# Tuning a nanobody against a DUF6626 family protein

The starting design is a 113-residue nanobody set against a DUF6626 family protein from Spiribacter sp. SP10B. All structures and effects on binding described here come from computation, not laboratory measurement.

Target sequence: MEKEMAINFLDEVYTQLEQLDLVSSRREFCEQWLGRAEGYVRTLRFYRYQPSVDVLSVLANRLDHYARHFSKSDVVVQERLETLKGDCWRDIEQRSRLAWMRAEASRSRERRQGDDVETQYKESMNG

Starting design: QVQLQESGGGLVQAGGSLRLSCAASGNLLDFPYTGWYRQAPGKEREFVAAIGRKGYASYADSVKGRFTISRDNAKNTVYLQMNSLKPEDTAVYYCASDFGEYWGQGTQVTVSS

Predicted starting complex, target first:
């Protein structure tokens, strides 16, 4: 499921950052890399929520910051951080494409049903 | 507000050794990495080595095998042991916290042939 993959992704990012000495605790990860309070990931997991685009953007920018620093010192570390950053942006881009496709499908359905005869069929879809 | 103070620079003959120290007024553990950069006259500042809070060390290719970075967290100090020095290592060496968020004033290392 996309939601489970997103939570697993945050856990994977944390594990890699800890291995690279870039974070020392879950609290630091949430506060300094996600811009959220310490319990954020636990809350997402409990309610099966995805991290917001907001949080993924903050994480991507933080990953970029450190990847730039490693570009002249340790290419293997730089590549690992760039891969994680790319995963953030791919998730964000996929969400944008899905939103666009849903809007297109709604407009196409509305054009096919564009007669003004009293249709009792309700067209109130996702809001 | 971290102040960084380098020491240990000087003049040494090629093949010799020096040990640089970087002492900090604030807790270096507040930053993921502390390290060393160097700048020769007319050149851009370049990365030399960095060490993470738990000892993960990275080195520029030009110094691998010759330089060793280490830290003593009780003394809030990071060290650069420089062995087998070459004239090409001549530069001002700067301590930097978190890849250049905070910089020291630099210490001159001169390697004579």
């Amino acid at each position: 499921m996309e939601k489970e993959m997103a939570i697993n992704f945050l856990d994977e990012v944390y594990t890699q950052l800890e291995q690279l000495d870039l974070v020392s605790s879950r609290r630091e990860f949430c506060e300094q890399w996600l811009g959220r309070a310490e319990g954020y990931v636990r809350t997402l997991r409990f309610y099966r929520y995805q991290p917001s685009v907001d949080v993924l953007s903050v994480l991507a920018n933080r990953l970029d910051h450190y990847a730039r620093h490693f570009s002249k010192s340790d290419v293997v570390v730089q590549e690992r951080l760039e891969t994680l950053k790319g995963d953030c942006w791919r998730d964000i881009e996929q969400r944008s494409r899905l939103a666009w496709m849903r809007a297109e499908a709604s407009r196409s359905r509305e054009r096919r049903q564009g007669d003004d005869v009293e249709t009792q069929y309700k067209e109130s879809m996702n809001g | 507000q971290v102040q960084l103070q380098e020491s240990g620079g000087g003049l040494v003959q090629a093949g010799g050794s020096l040990r640089l120290s970087c002492a900090a007024s604030g807790n270096l553990l507040d930053f993921p990495y502390t390290g060393w950069y160097r700048q020769a006259p007319g050149k851009e500042r370049e990365f030399v080595a960095a060490i993470g809070r738990k000892g993960y060390a990275s080195y520029a290719d030009s110094v691998k095998g010759r330089f060793t970075i280490s830290r003593d967290n009780a003394k809030n100090t990071v060290y650069l042991q420089m062995n087998s020095l070459k004239p090409e290592d001549t530069a001002v060496y700067y301590c930097a916290s978190d890849f250049g968020e905070y910089w020291g004033q630099g210490t001159q290392v001169t390697v004579s042939s």

Residues are numbered sequentially along each chain, without an antibody numbering scheme.

The binder's CDR2 lies along a target loop, where the backbones of binder Lys54, Gly55 and Tyr56 hydrogen-bond to target Asp21. Binder Arg53 and Lys54 form salt bridges with target Glu28 and Glu18, respectively. In CDR1, Tyr33 rests on target Asp21, Leu22 and Phe70. CDR3 meets a target helix, with Asp98 hydrogen-bonding to target Tyr66 and Phe99 lying against target Tyr66, His69 and Phe70. This design is the first reference. Each new design is built on the reference and replaces it only if predicted to be better.

1. With R53Y, F99V and E101D in place, the target is predicted to be engaged less well than by the reference. The mutations remove the arginine that pairs with target Glu28 and the ring that covers the target helix. No reliable pose emerges, so the cause is uncertain.

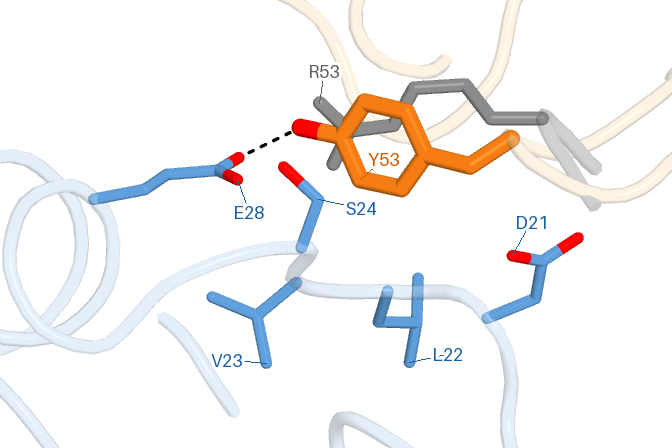
R53Y near target Asp21, Ser24 and Glu28, with the old side chain gray, the new one orange and target residues blue. The close-ups each come from a single predicted structure, whose polar contacts are dashed; the text goes by what most predictions agree on, which may be fewer bonds.

2. There is reason to expect that R53Y, S58Y and F99V together make binding much weaker. The same arginine and ring are removed, and binder Ser58, which only grazes the target, becomes bulky. The binder again cannot be placed with confidence.

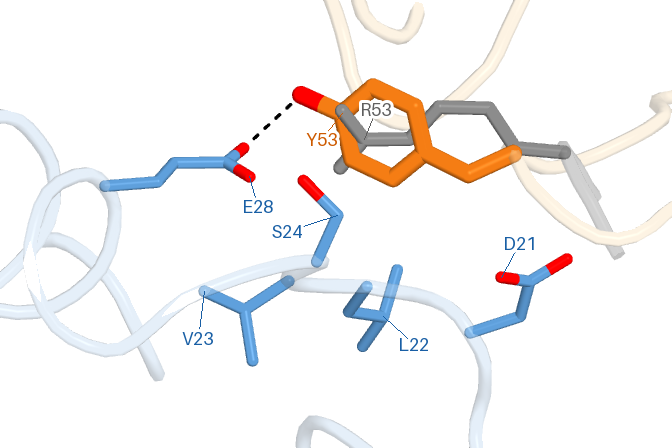
R53Y beside target Asp21, Leu22, Ser24 and Glu28.

3. Scoring R53Y, D98R and F99V suggests much better binding, and this design becomes the reference. In a shifted pose, binder Tyr53 lies on target Ser24 and bonds through its backbone to target Asp21. Binder Arg98 leaves target Tyr66 for Gln32, while binder Val99 fits against the helix and makes a backbone hydrogen bond to target His65. Binder Tyr33 gains a bond to target His69. D98R, absent from designs 1 and 2, may enable this arrangement, but it is not tested alone.

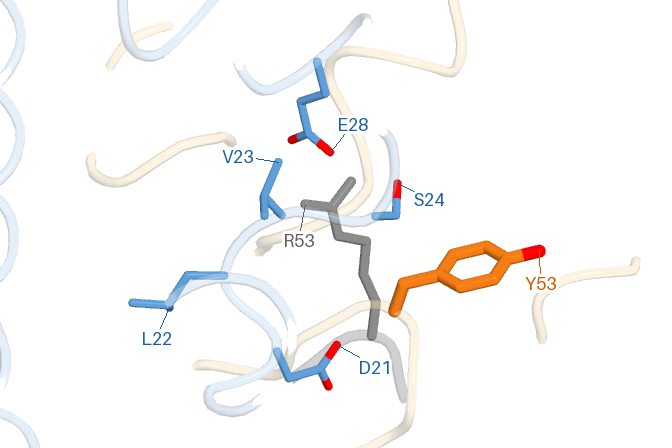
R53Y with target residues Asp21 to Ser24 and Glu28.

4. The modelled grip of the L29G, Y33G and E101D variant loosens greatly. Binder Leu29 no longer lends a side chain to target Glu28, the salt bridge from position 101 to target Arg62 disappears, and the pose shifts. Glycine also cannot replace the Tyr33 ring against target Leu22, Tyr66, His69 and Phe70, plausibly the costliest loss.

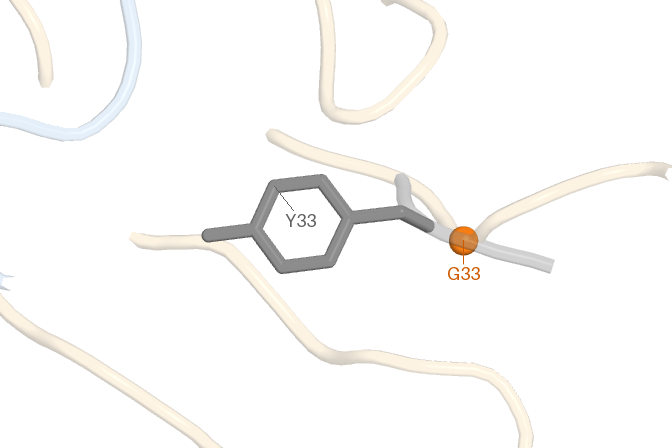
Y33G, with the old binder laid onto the new pose and no target residue close enough to draw.

5. In the L29A, Y56I and E101D variant, the binder's predicted hold is stronger, and all three mutations enter the reference. Binder Ile56 keeps the tyrosine's contacts with target Asp21, and binder Asp101 keeps the salt bridge to target Arg62. Binder Ala29 gives up the contact with target Glu28. These contacts do not explain the gain.

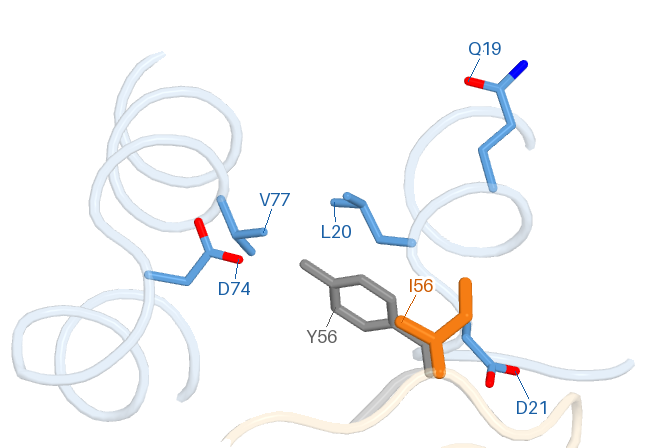
Y56I near target Leu20, Asp21, Asp74 and Val77.

6. With D30Q, G55L and D101Y in place, the computed engagement is far worse, and no dependable pose is found. Binder Asp30 has little contact to lose. Leucine may crowd the turn where binder Gly55 bonds to target Asp21, and tyrosine cannot form a salt bridge with target Arg62.

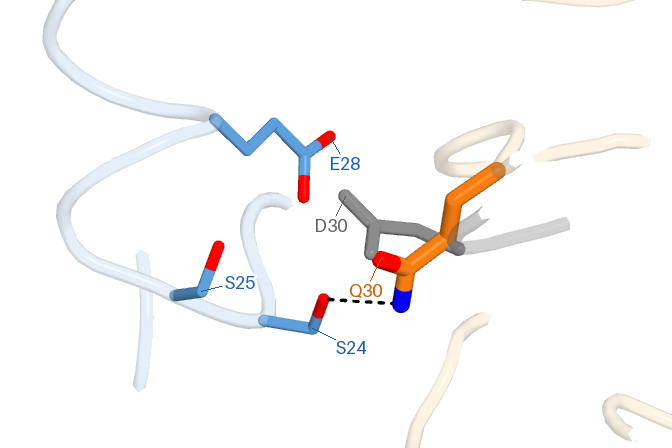
D30Q near target Ser24, Ser25 and Glu28.

7. There is reason to expect that S58Y makes binding stronger, so it joins the reference. The serine only brushes target Phe70 and Ser73, whereas tyrosine stacks against Phe70 and hydrogen-bonds to the backbone of target Leu20. Its ring and hydroxyl probably exploit surface that serine cannot reach. Design 2 carries the same mutation, a reminder that a poor combination can hide a useful change.

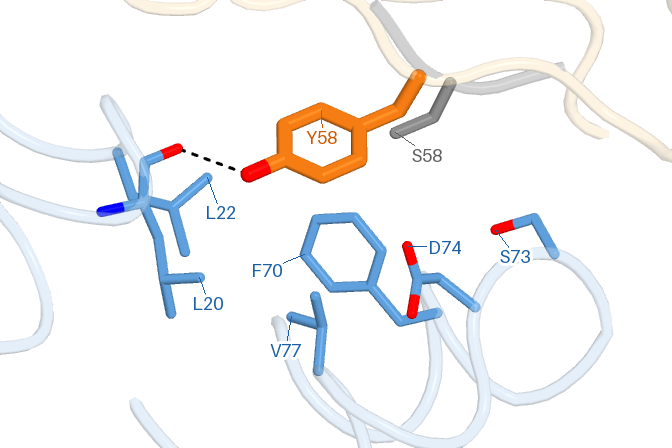
S58Y among target Leu20, Phe70, Ser73 and Asp74.

8. Scoring Y53R, R98D and V99F suggests much poorer binding. These reversions restore the bonds from binder Arg53 to target Glu28 and from binder Asp98 to target Tyr66. They cost the salt bridge that binder Arg98 now makes with Glu28, the backbone bond from position 99 to target His65, and binder Tyr33's contacts with target His69. The newer arrangement appears to suit the helix better.

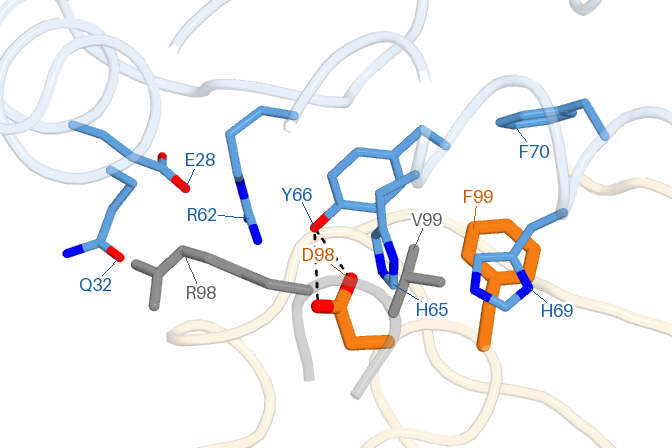
V99F and R98D with target Glu28, Gln32, His65, Tyr66 and His69.

9. The predicted grip of the Y53R variant loosens sharply. Arginine gains a salt bridge to target Glu28 and a hydrogen bond to target Ser24, but binder Gly55 and Ile56 lose their backbone bonds to target Asp21, and binder Lys54 loses its bond to target Glu18. This single mutation suggests that Tyr53 helps seat CDR2, which outweighs an extra charge pair.

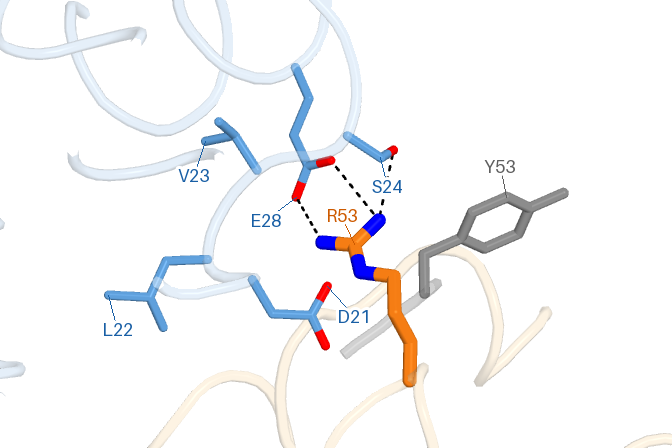
Y53R near target Asp21, Ser24 and Glu28.

10. In the P32Y, R98Y and D101Y variant, the binder's computed hold is weaker. Binder Tyr32 touches target Glu28 as the proline does. Binder Tyr98 offers that glutamate a hydrogen bond in place of a salt bridge, and binder Tyr101 scarcely reaches target Arg62. The lost charge pairing is a likely cause.

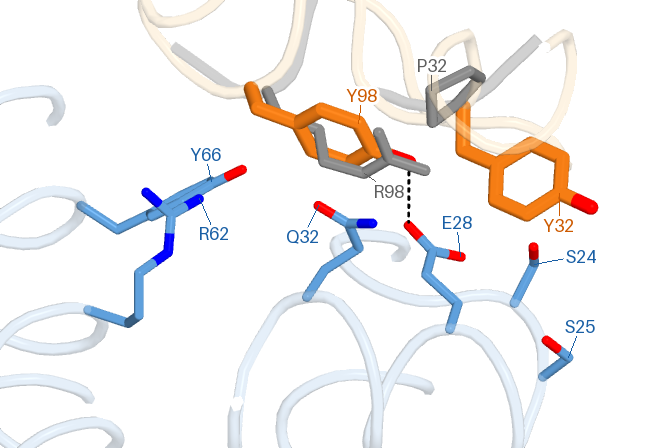
R98Y and P32Y with target Ser24, Glu28, Gln32 and Tyr66.

11. With G55H, R98H and D101E in place, the target is expected to be engaged less well. Binder His55 retains the backbone bond to target Asp21, and binder Glu101 still pairs with target Arg62. Binder His98 reduces the salt bridge with target Glu28 to a hydrogen bond, which may explain the decline, although bulk at position 55 could contribute.

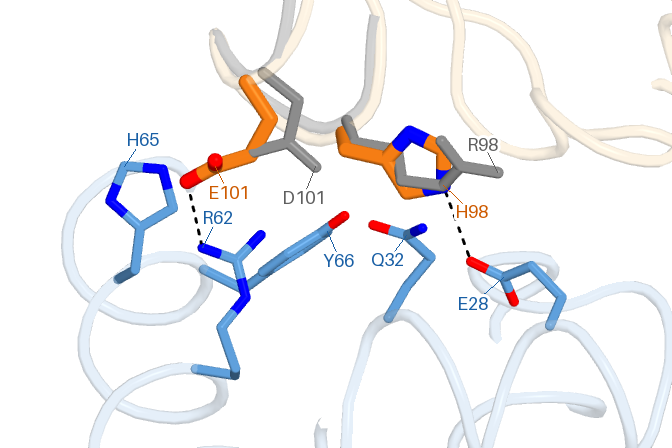
R98H and D101E near target Glu28, Gln32 and Arg62.

12. There is reason to expect that G52M makes binding much weaker. The glycine hardly meets the target, while methionine presses on target Asp21, Leu22 and Phe70. However, binder Tyr37, Phe47 and Tyr53 lose contact with target His69, Ser73 and Ser24, respectively. The added side chain seems to act as a wedge.

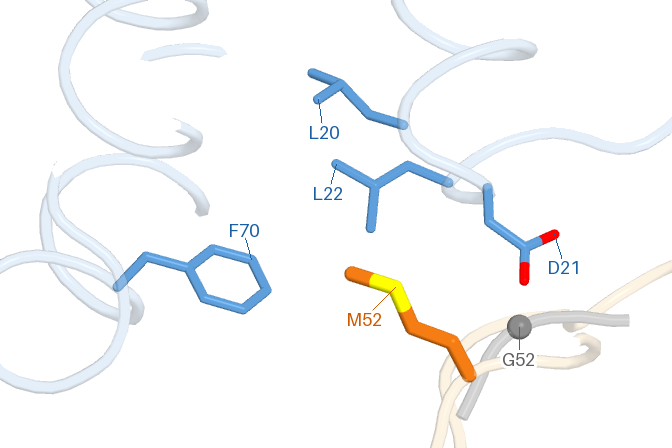
G52M among target Leu20, Asp21, Leu22 and Phe70.

13. Scoring A29L, Y53R and I56Y suggests far poorer binding. All three restore starting residues, two of them in the stretch that binds target Asp21. There is no trustworthy pose to inspect, but design 9 suggests that Y53R could be enough to cause the drop.

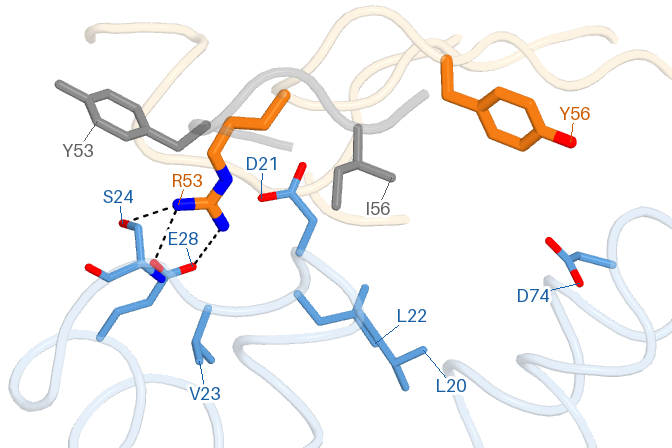
Y53R and I56Y with target Asp21, Ser24, Glu28 and Asp74.

14. The modelled grip of the D101Q variant neither tightens nor loosens appreciably, and the reference keeps Asp101. Glutamine exchanges the salt bridge with target Arg62 for a hydrogen bond to target Gln32. That charge pair thus looks replaceable, at least by another polar contact.

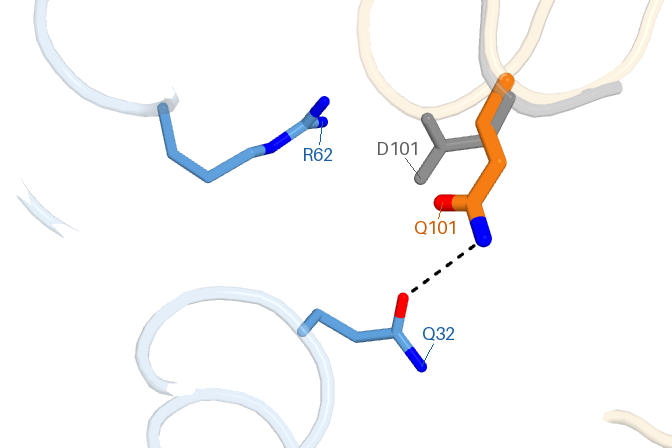
D101Q with target Gln32 and Arg62.

15. In the Y33L, Y59R and R98V variant, the binder's predicted hold is much weaker. Binder Leu33 still touches target Leu22 and Tyr66 but loses target His69, and binder Val98 abandons target Glu28 and Gln32 for Tyr66. Binder position 59 remains marginal, while binder Val99 comes away from target His65 and His69. Purely hydrophobic side chains seem poor substitutes at 33 and 98, though their effects cannot be separated.

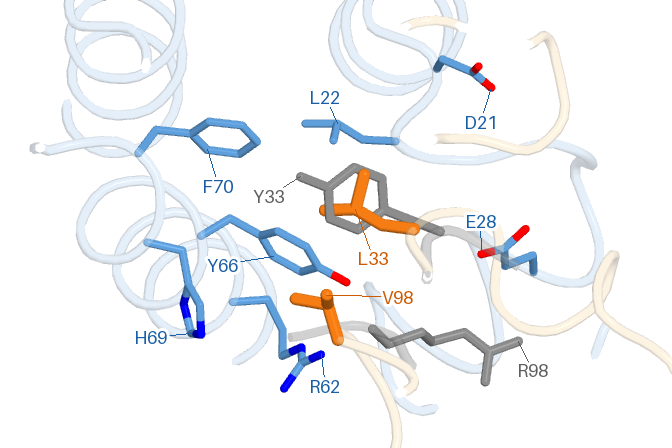
Y33L and R98V near target Leu22, Glu28, Tyr66 and His69.

16. With Y53D, G55D and R98Y in place, predicted engagement is far worse, and the pose is uncertain. The new aspartates occupy positions that bond to target Asp21 and may be repelled by it. Tyrosine also removes the positive charge that pairs with target Glu28.

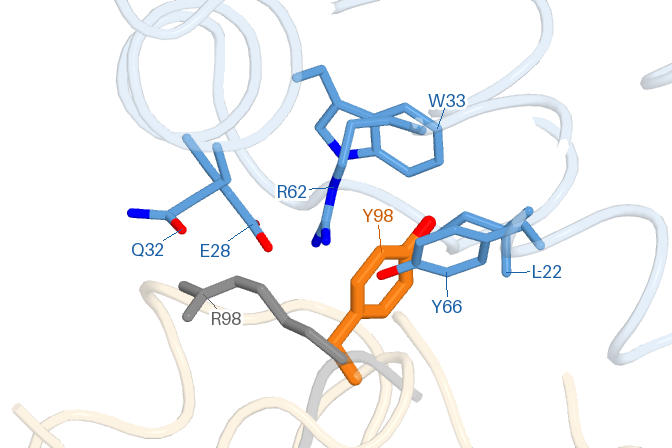
R98Y near target Glu28, Gln32 and Tyr66, with the variant laid onto the earlier design's pose.

17. There is reason to expect that V99I leaves binding about the same, so Val99 stays. Isoleucine keeps the backbone bond to target His65 and sits against target His65, Tyr66 and His69. The site apparently accepts either branched side chain.

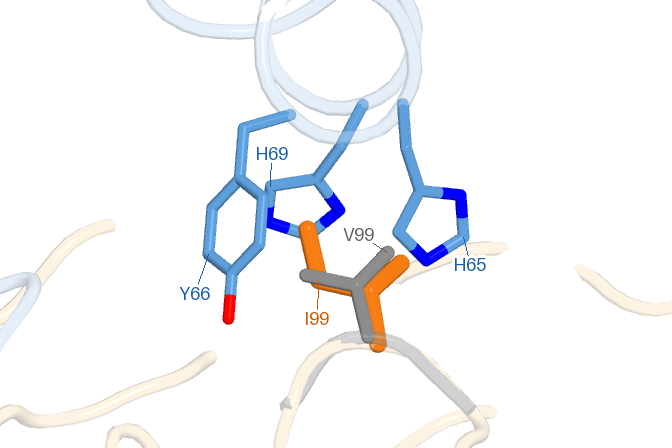
V99I against target His65, Tyr66 and His69.

18. Scoring G52S, I56V and R98Q suggests much poorer binding. Binder Ser52 gains a hydrogen bond to target Asp21, but binder Val56 loses its footing there. Binder Gln98 bonds to target Glu28 and Tyr66 without a salt bridge. Binder Tyr37, Phe47 and Tyr53 lose the same contacts as in design 12, hinting that even serine is too large at position 52.

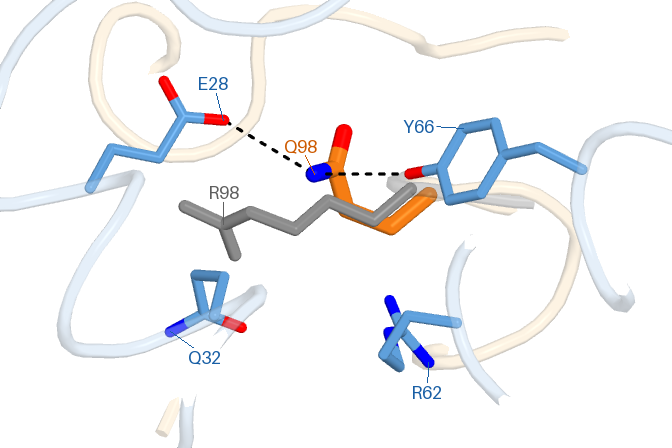
R98Q with target Glu28, Gln32, Arg62 and Tyr66.

The best design overall is design 7, which carries L29A, R53Y, Y56I, S58Y, D98R, F99V and E101D. Its interface is modelled with confidence, and it is predicted to bind far better than the start.

Final design: QVQLQESGGGLVQAGGSLRLSCAASGNLADFPYTGWYRQAPGKEREFVAAIGYKGIAYYADSVKGRFTISRDNAKNTVYLQMNSLKPEDTAVYYCASRVGDYWGQGTQVTVSS

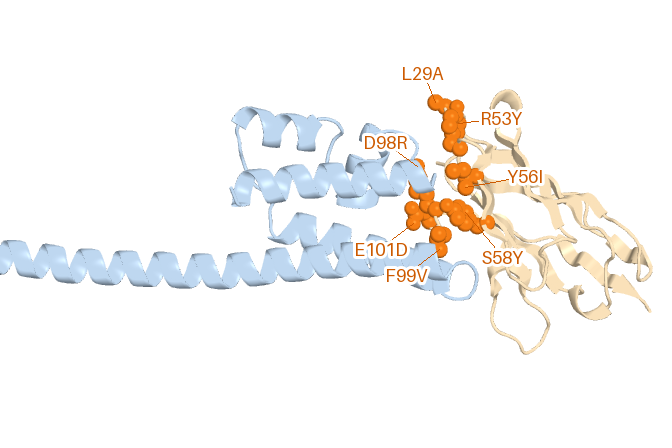
The final complex, with the target pale blue, the binder pale orange and side chains that differ from the start as orange spheres.

Against this target, the predictions favor a binder whose backbone at positions 53 to 56 hydrogen-bonds to target Asp21. Single mutations support glycine at 52, tyrosine over arginine at 53, and a tyrosine at 58 that reaches target Leu20 and Phe70. Along the target helix bearing His65, Tyr66 and His69, the predictions favor tyrosine at binder position 33 and valine or isoleucine at 99, with arginine at 98 facing target Glu28. The evidence for 33 and 98 comes only from combined mutations. Binder position 101 accepts either aspartate or glutamine.

The changes to avoid are added bulk at binder position 52 and probably at 55, acidic side chains near target Asp21, and loss of the Tyr33 ring or the Arg98 charge. A new contact is unlikely to improve predicted binding if it unseats those around it.